# Editing a minibinder against a Saccharibacteria transcriptional repressor

The target is a transcriptional repressor from Candidatus Saccharibacteria bacterium.

Target sequence: MDFMIDQKFKETLKRAGYKLTAERAEIFRLISKSHTPLSPVELSKLTEGRMAESTVYRNIDILEEIGTISRVYTGWKFRLELSDLFRGHHHHMLCQNCGGIINFEETPAFLRELEKISKDNGFSLSSHVLELAGLCKNCRSITSAYA

Starting binder sequence: GLDEEALEELVRIIVELAEEALEARDPKEAAEEFGRAAVREYERVLGEPPPNPEDAEEYFRQEAFRLGRRAVERGPEVARRELREQIVRAYRRR

The predicted pose of the binder on its target:
């Protein structure tokens, strides 16, 4: 775990009035080290019985509430990743065929356009959500081959 | 899409059910009943079952107490907004 991220996590817990417990630290560490968002089942398995499933869910709720992790929904199921506070702002491309998720970041130019549109309408922009849906490279090639 | 007026009625009903589940004597049974009731109300109010109804039932079962607590602690309007967003997301990604 990056030293800066670890310090920020500890400070965030303390500021919100929560103790740094071994369970909270382990959950945050596992999510932080994962290359892809983790399901609660995957997370629970990675704890290898060191905590009950109910403890995993309770701490997920706490860590989400204080802004350290975020839920990413696919249909009714969700996966867990570091929040924008820790990872930085990012968006998702969803493949409609295979369900694959590609992370991406907007360019500063695109963000400036969003801000301009907001100002032109007298709107104070506080957040935005961008999600693209389509076909990934593999699925686009397969679909073209069969067409 | 989803009928906006029907969706608002649905989230109001489900959040009320979640608040009631907090008061149940048997939490496991309450969560299971909430999951089933939420799917029934979804179909009754919107005129069609949720996408992937078994996944929806499991989602509601797992989220019963979180949704209920959110309504009590932050207000039912906050819980309704969060639930509305999830229903819309699940519908769009079906």
């Amino acid at each position: 775990m990056d030293f800066m991220i670890d310090q920020k996590f500890k400070e965030t817990l303390k500021r919100a009035g929560y103790k740094l417990t071994a369970e909270r630290a382990e959950i945050f560490r596992l999510i932080s080290k994962s290359h892809t968002p983790l399901s609660p089942v995957e997370l629970s398995k990675l704890t290898e019985g060191r905590m009950a499933e109910s403890t995993v869910y309770r701490n997920i709720d706490i860590l989400e509430e204080i802004g350290t992790i975020s839920r990413v929904y696919t249909g009714w199921k969700f996966r867990l990743e570091l929040s924008d506070l820790f990872r930085g702002h990012h968006h998702h491309m969803l493949c409609q065929n295979c369900g694959g998720i590609i992370n991406f970041e907007e360019t500063p130019a695109f963000l400036r356009e969003l801000e301009k549109i907001s100002k032109d309408n007298g709107f104070s922009l506080s957040s935005h959500v961008l999600e693209l849906a389509g076909l990934c490279k593999n699925c686009r090639s397969i679909t073209s081959a069969y067409a | 899409g989803l009928d906006e007026e029907a969706l608002e009625e649905l989230v109001r009903i489900i959040v009320e059910l979640a608040e009631e589940a907090l008061e149940a004597r048997d939490p496991k049974e309450a969560a299971e009943e909430f999951g089933r009731a939420a799917v029934r109300e979804y179909e009754r109010v919107l005129g069609e079952p949720p996408p992937n109804p078994e996944d929806a039932e499991e989602y509601f079962r797992q989220e019963a107490f979180r949704l209920g607590r959110r309504a009590v602690e932050r207000g039912p309007e906050v819980a309704r907004r969060e639930l509305r967003e999830q229903i819309v997301r699940a519908y769009r990604r079906r």

All structures and binding effects described here are predicted by computation, and none has been measured.

## Trial 1: Gln86Asn and Arg93Ala

Q: What happens when the binder's Gln86, in helix 4, and Arg93, in the following loop, are both shortened?

A: With Gln86Asn and Arg93Ala, the modelled interface improves. Gln86 lies against the target's Tyr73 and Trp76 and hydrogen-bonds to its Gly75 backbone, whereas Asn86 only grazes the two rings. Arg93 hydrogen-bonds to the target's Tyr73 backbone and forms a salt bridge with its Glu131, whereas Ala93 just brushes Gly75. These losses do not explain the gain. Both edits are carried forward.

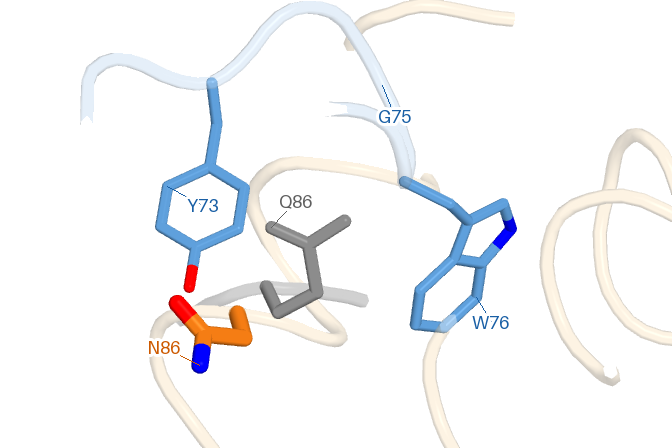
Gln86Asn beside the target's Tyr73, Gly75 and Trp76, with the old side chain gray, the new one orange and target residues blue. The close-ups each come from a single predicted structure, whose polar contacts are dashed; the discussion ignores those that don't recur across predictions.

## Trial 2: Glu9Arg

Q: What does reversing a charge in the binder's helix 1 do?

A: Glu9Arg leaves predicted binding about the same. Neither side chain makes lasting contact with the target, which probably explains why. The edit is not kept.

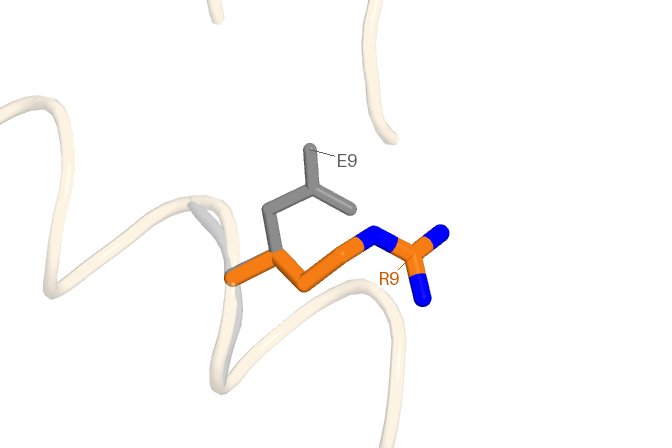
Glu9Arg, with the old binder laid onto the new pose and no target residue near enough to draw.

## Trial 3: Asp3Ser, Ala56Gly and Ala90Val

Q: How does the binder respond to serine at 3, glycine at 56 and valine at 90?

A: Together, Asp3Ser, Ala56Gly and Ala90Val are computed to be strongly unfavorable, and no reliable binding arrangement emerges. Asp3, in helix 1, has no regular target partner, but Ala56 in helix 3 and Ala90 in the closing loop both rest against the target's Trp76. Glycine removes a methyl group and may loosen the helix, while valine adds branched bulk. Either could disturb the fit around the ring. The edits are dropped.

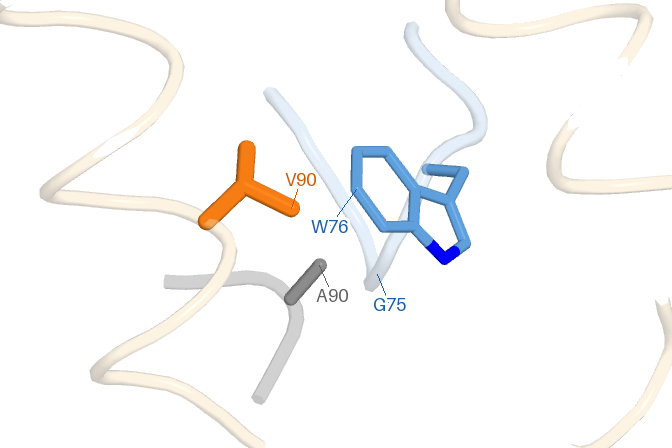
Ala90Val near the target's Gly75 and Trp76, with the variant laid onto the earlier pose.

## Trial 4: Ala56Ile and Ala90Tyr

Q: What if the same two binder alanines both grow?

A: By the model, the binder with Ala56Ile and Ala90Tyr is far less likely to bind. Both alanines touch the target's Trp76, but the variant cannot be placed with any certainty. Larger hydrophobic side chains need room, and these may crowd the ring, though the trial cannot say which matters more. Neither is kept.

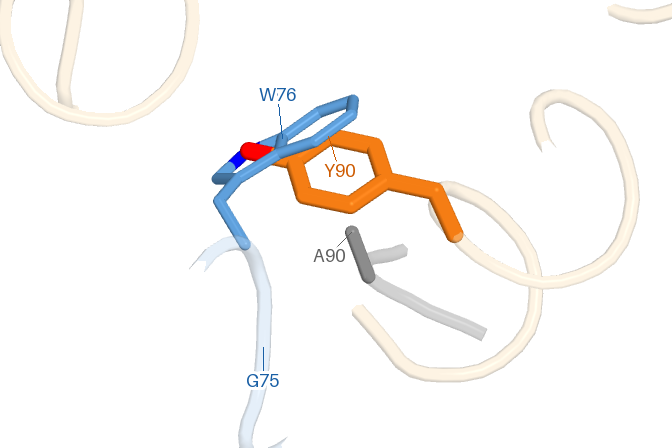
Ala90Tyr near the target's Gly75 and Trp76, with the variant laid onto the earlier pose.

## Trial 5: Glu63Asp, Arg69Met and Glu73Phe

Q: What follows from changing three charged residues in the binder's helix 3?

A: The modelled interface deteriorates sharply with Glu63Asp, Arg69Met and Glu73Phe, leaving the binder's position uncertain. In the best design so far, Glu63 forms a salt bridge with the target's Arg71, Arg69 lightly touches its Asp61, and the binder's Glu73 sits near the similarly charged target Glu65. The shorter aspartate may fail to reach Arg71, but the other edits could also contribute. All are discarded.

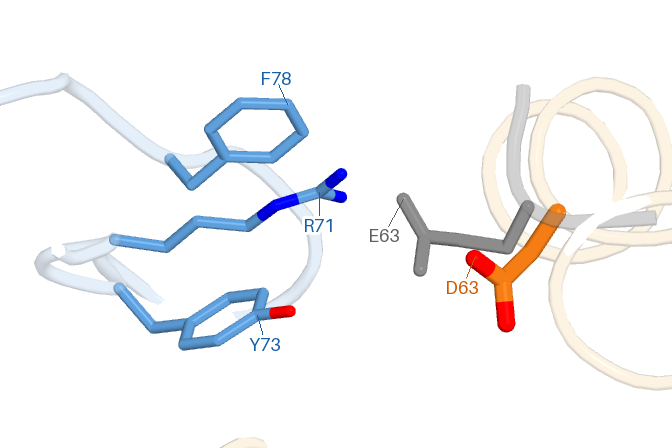
Glu63Asp with the target's Arg71, Tyr73 and Phe78.

## Trial 6: Asp55Asn and Arg89Met

Q: How does neutralizing the binder's Asp55 and Arg89 affect the prediction?

A: Asp55Asn with Arg89Met is computed to be very unfavorable, yielding no trustworthy complex. Asp55, in helix 3, lies against the target's Trp76 and Lys77, and Arg89, in helix 4, against its Tyr73. The replacements are similar in size, so charge may matter: aspartate complements lysine, and arginine can interact well with aromatic rings. The effects cannot be separated, and both edits are dropped.

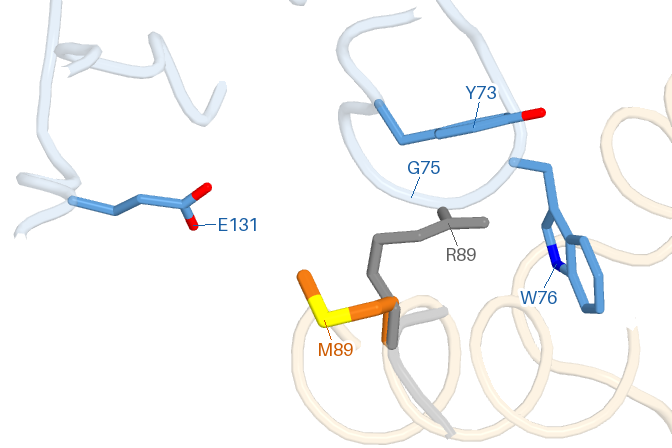
Arg89Met with the target's Tyr73, Gly75, Trp76 and Glu131, the variant laid onto the earlier pose.

## Trial 7: Tyr42Leu and Ala56Val

Q: What happens with leucine at 42, in the binder's helix 2, and valine at 56?

A: Tyr42Leu and Ala56Val make binding less likely, by the model. Both positions still touch the target's Trp76, and the binder's Tyr91 joins them. However, the binder's Pro50 and Asp55 lose contact with that residue, and the Pro51 backbone loses its hydrogen bond to it. This suggests that Trp76 needs a particular pocket shape as well as hydrophobic neighbors. The pair is not kept.

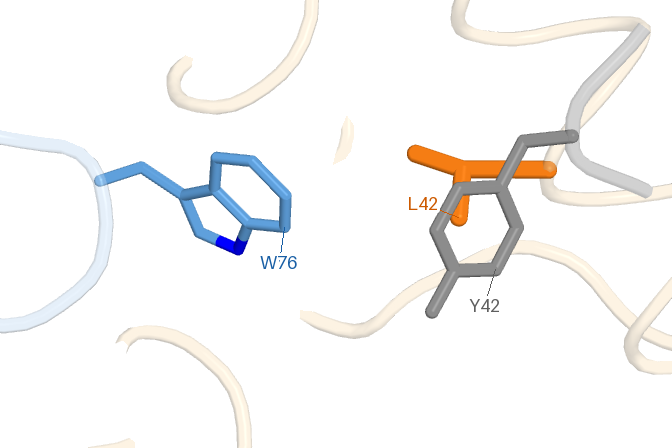
Tyr42Leu beside the target's Trp76.

## Trial 8: Glu32Arg and Ala56Gly

Q: What comes of pairing a charge reversal in the binder's helix 2 with glycine at 56?

A: Glu32Arg and Ala56Gly cause a large deterioration in the modelled interface, and no dependable placement is found. Glu32 makes no consistent target contact, while Ala56 touches the target's Trp76. Glycine is the likelier cause, since it also appears in trial 3, but it is never tested alone. Both edits are set aside.

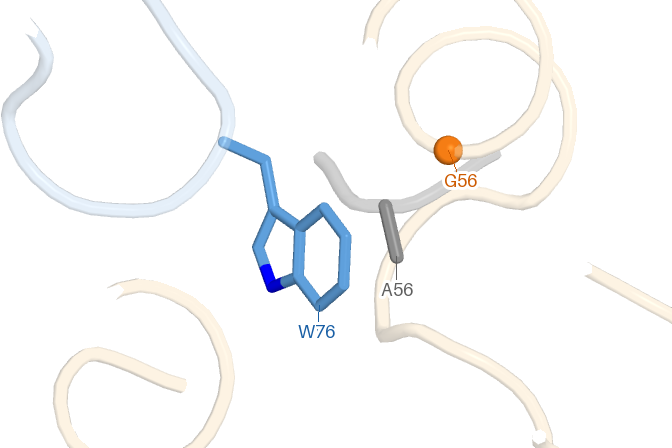
Ala56Gly beside the target's Trp76.

## Trial 9: Phe60Val

Q: What does replacing the binder's Phe60, in helix 3, with valine do?

A: Phe60Val is computed to be unfavorable. Phenylalanine sits against the target's Trp76, while the smaller valine makes no sustained target contact. The binder's Tyr42 and Pro50 lose their hold on Trp76 too, so the phenyl ring probably helps organize the whole pocket. Phe60 stays.

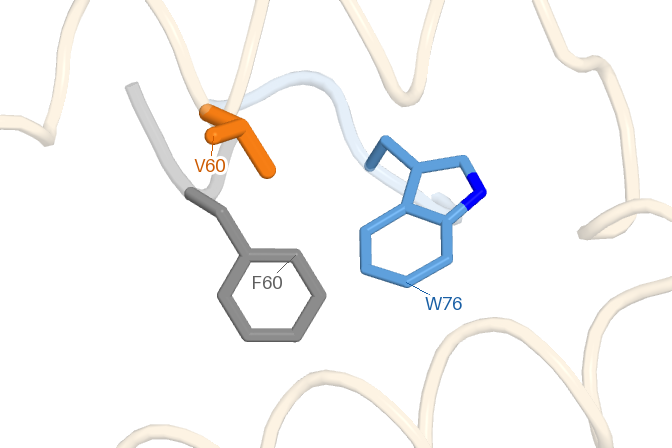
Phe60Val beside the target's Trp76.

## Trial 10: Arg66Met

Q: What happens when the binder's Arg66, in helix 3, becomes methionine?

A: With Arg66Met, the binder is much more likely to bind, by the model. Arginine forms a salt bridge with the target's Glu64 but also presses against its positive Arg71. Methionine instead lies against the target's Tyr57 and Asp61, and the binder shifts. Its Tyr59 now meets the target's Phe78, its Phe65 meets Tyr57, and its Arg70 forms a salt bridge with Asp61, while its Asp55 leaves Trp76. In this background, the new contacts and reduced repulsion may outweigh the losses. The edit is carried forward.

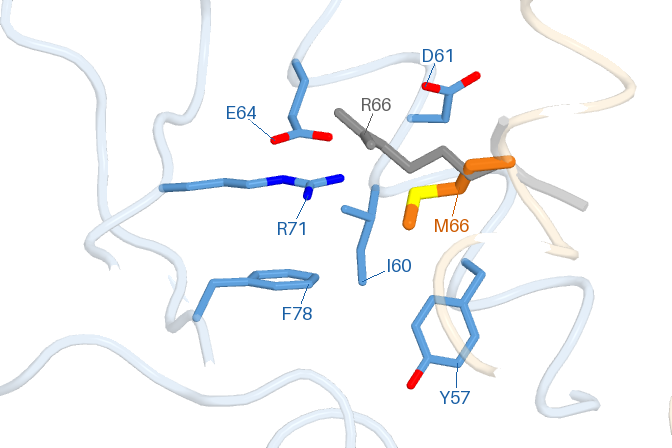
Arg66Met among the target's Tyr57, Asp61, Glu64 and Arg71, with the old binder laid onto the new pose.

## Trial 11: Asp55Glu, Met66Ala and Arg70Val

Q: What if the binder's helix 3 gets a longer acid at 55 and shorter side chains at 66 and 70?

A: The modelled interface deteriorates greatly with Asp55Glu, Met66Ala and Arg70Val. Asp55 touches the target's Lys77, and Glu55 adds a salt bridge there and contact with Trp76. But Ala66 gives up methionine's contacts with the target's Tyr57 and Asp61, and Val70 gives up arginine's salt bridge to Asp61. The binder moves, separating its Tyr59, Phe65 and Arg69 from the target's Phe78, Tyr57 and Glu65, respectively. Short side chains probably cannot span this part of the interface. None of the edits is kept.

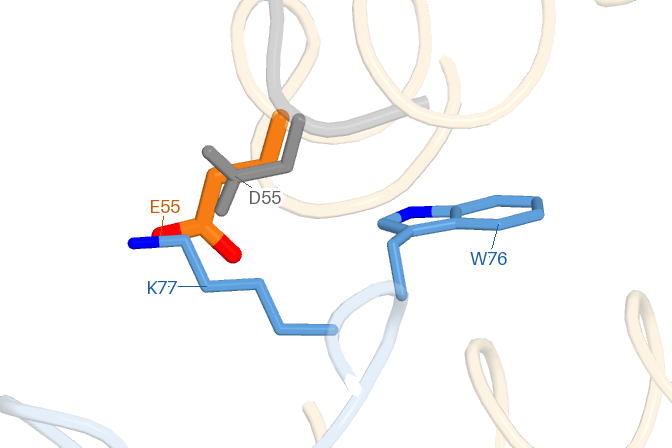
Asp55Glu beside the target's Trp76 and Lys77.

## Trial 12: Phe65Arg, Met66Arg and Ala90Pro

Q: How does the binder fare with arginines at 65 and 66 and proline at 90?

A: Phe65Arg, Met66Arg and Ala90Pro are together computed to be favorable. In helix 3, Phe65 touches the target's Glu53, Ser54 and Tyr57, whereas Arg65 has no steady partner. The restored Arg66 trades methionine's packing for salt bridges with the target's Asp61 and Glu64, though it is again near Arg71. Pro90 keeps alanine's contact with the target's Trp76 and adds Tyr73.

The binder shifts again. Its Tyr59 gains hydrogen bonds to the target's Arg71 and Tyr73, and its Asp55 moves from Lys77 to Trp76. The binder's Arg61 loses a salt bridge to the target's Glu53, and its Gln62 a hydrogen bond to Tyr57. The best residue at 66 therefore seems to depend on its surroundings. No single edit can be credited, and all three are carried forward.

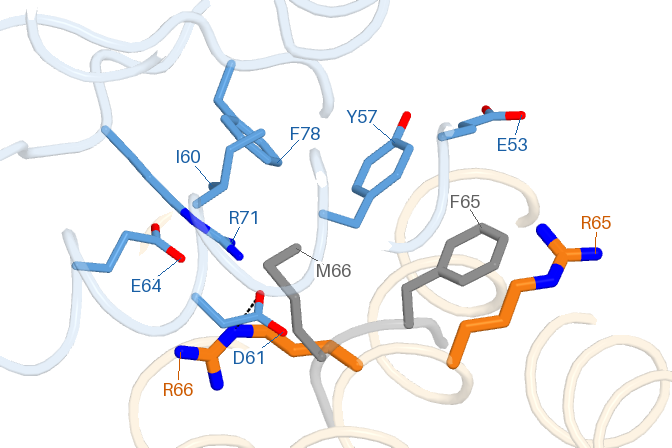
Met66Arg and Phe65Arg with the target's Glu53, Tyr57, Asp61, Glu64 and Arg71.

## Trial 13: Arg70Tyr

Q: What does an aromatic ring at the binder's position 70 do?

A: Arg70Tyr makes binding far less likely, by the model, and the complex becomes poorly defined. In the best design so far, Arg70 reaches from helix 3 to the target's Asp61 and Glu65, forming a salt bridge with the latter. Tyrosine lacks the positive charge, as does valine in trial 11, which suggests that this acidic patch favors a long, basic partner. Arg70 stays.

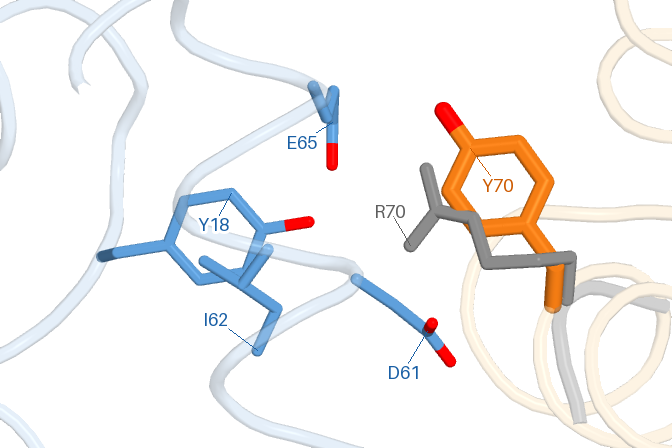
Arg70Tyr near the target's Tyr18, Asp61, Ile62 and Glu65, with the variant laid onto the earlier pose.

## Trial 14: Tyr59Ile and Arg94Ser

Q: What happens with isoleucine at 59, in the binder's helix 3, and serine at its C-terminus?

A: Tyr59Ile with Arg94Ser is computed to be highly unfavorable, with no convincing bound arrangement. Tyr59 hydrogen-bonds to the target's Arg71 and Tyr73 and nestles against its Tyr73, Trp76 and Phe78. Isoleucine has neither the ring nor the hydroxyl. Since Arg94 has no lasting target contact, Tyr59Ile is the likelier cause, though it is not isolated. Both edits are dropped.

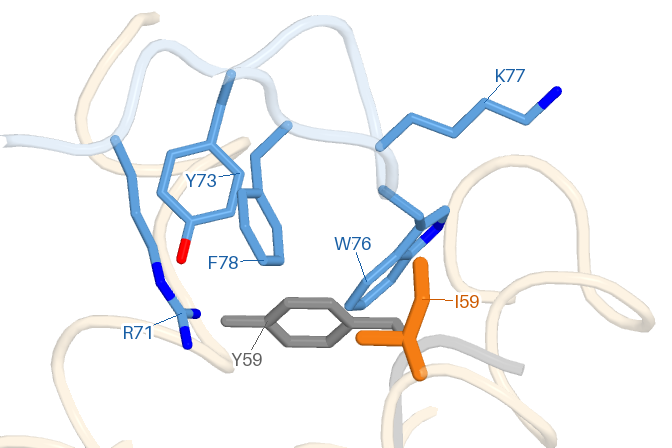
Tyr59Ile among the target's Arg71, Tyr73, Trp76 and Phe78, with the variant laid onto the earlier pose.

## Trial 15: Arg74Gly

Q: What follows from removing the side chain of the binder's Arg74, in helix 3?

A: Under Arg74Gly, the modelled interface deteriorates severely. The salt bridge to the target's Glu65 disappears, and the binder shifts. Its Asp55 gains a salt bridge with the target's Lys77 and its Pro90 touches Gly75, but its Tyr59 loses the hydrogen bonds to Arg71 and Tyr73 and the contact with Phe78. Arg74 may anchor the helix, and glycine's flexibility could add to the damage. The edit is not kept.

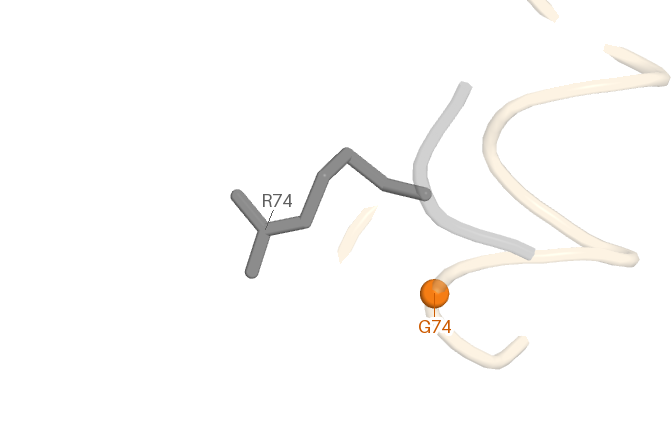
Arg74Gly, with the old binder laid onto the new pose and no target residue near enough to draw.

## What this target wants from a binder

The best design overall comes from trial 12 and differs from the start by Phe65Arg, Gln86Asn, Ala90Pro and Arg93Ala. Its interface is predicted with confidence, and by the model it is far more likely to bind than the starting design.

Final binder sequence: GLDEEALEELVRIIVELAEEALEARDPKEAAEEFGRAAVREYERVLGEPPPNPEDAEEYFRQEARRLGRRAVERGPEVARRELRENIVRPYRAR

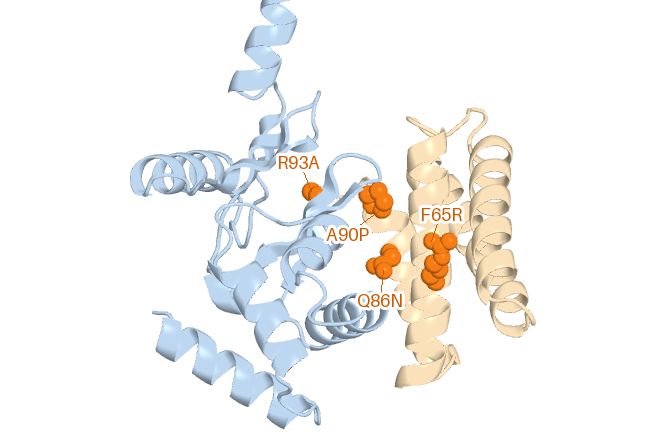
The whole final complex, with the target pale blue, the binder pale orange and side chains that differ from the start as orange spheres.

The predictions favor a close-fitting pocket around the target's Trp76. The binder builds it from aromatic Tyr42 and Phe60, small Ala56, Asp55, Pro50 and Pro90, with a backbone hydrogen bond from Pro51. Next to it, the binder's Tyr59 offers both a ring and hydrogen bonding to the target's Arg71, Tyr73 and Phe78 patch, while Glu63 pairs with Arg71 and Arg89 lies against Tyr73.

Along the target's acidic Asp61, Glu64 and Glu65, the predictions favor long, positive side chains: the binder's Arg66, Arg69, Arg70 and Arg74. Single edits support this most directly at 70 and 74. Position 66, close to the target's Arg71, can favor methionine or arginine depending on the other residues.

The predictions argue against shrinking Phe60 or removing the charge at 70 or 74. Less certainly, because those edits come in groups, they argue against resizing Ala56, putting valine or tyrosine at 90, and replacing Tyr59 with an aliphatic residue.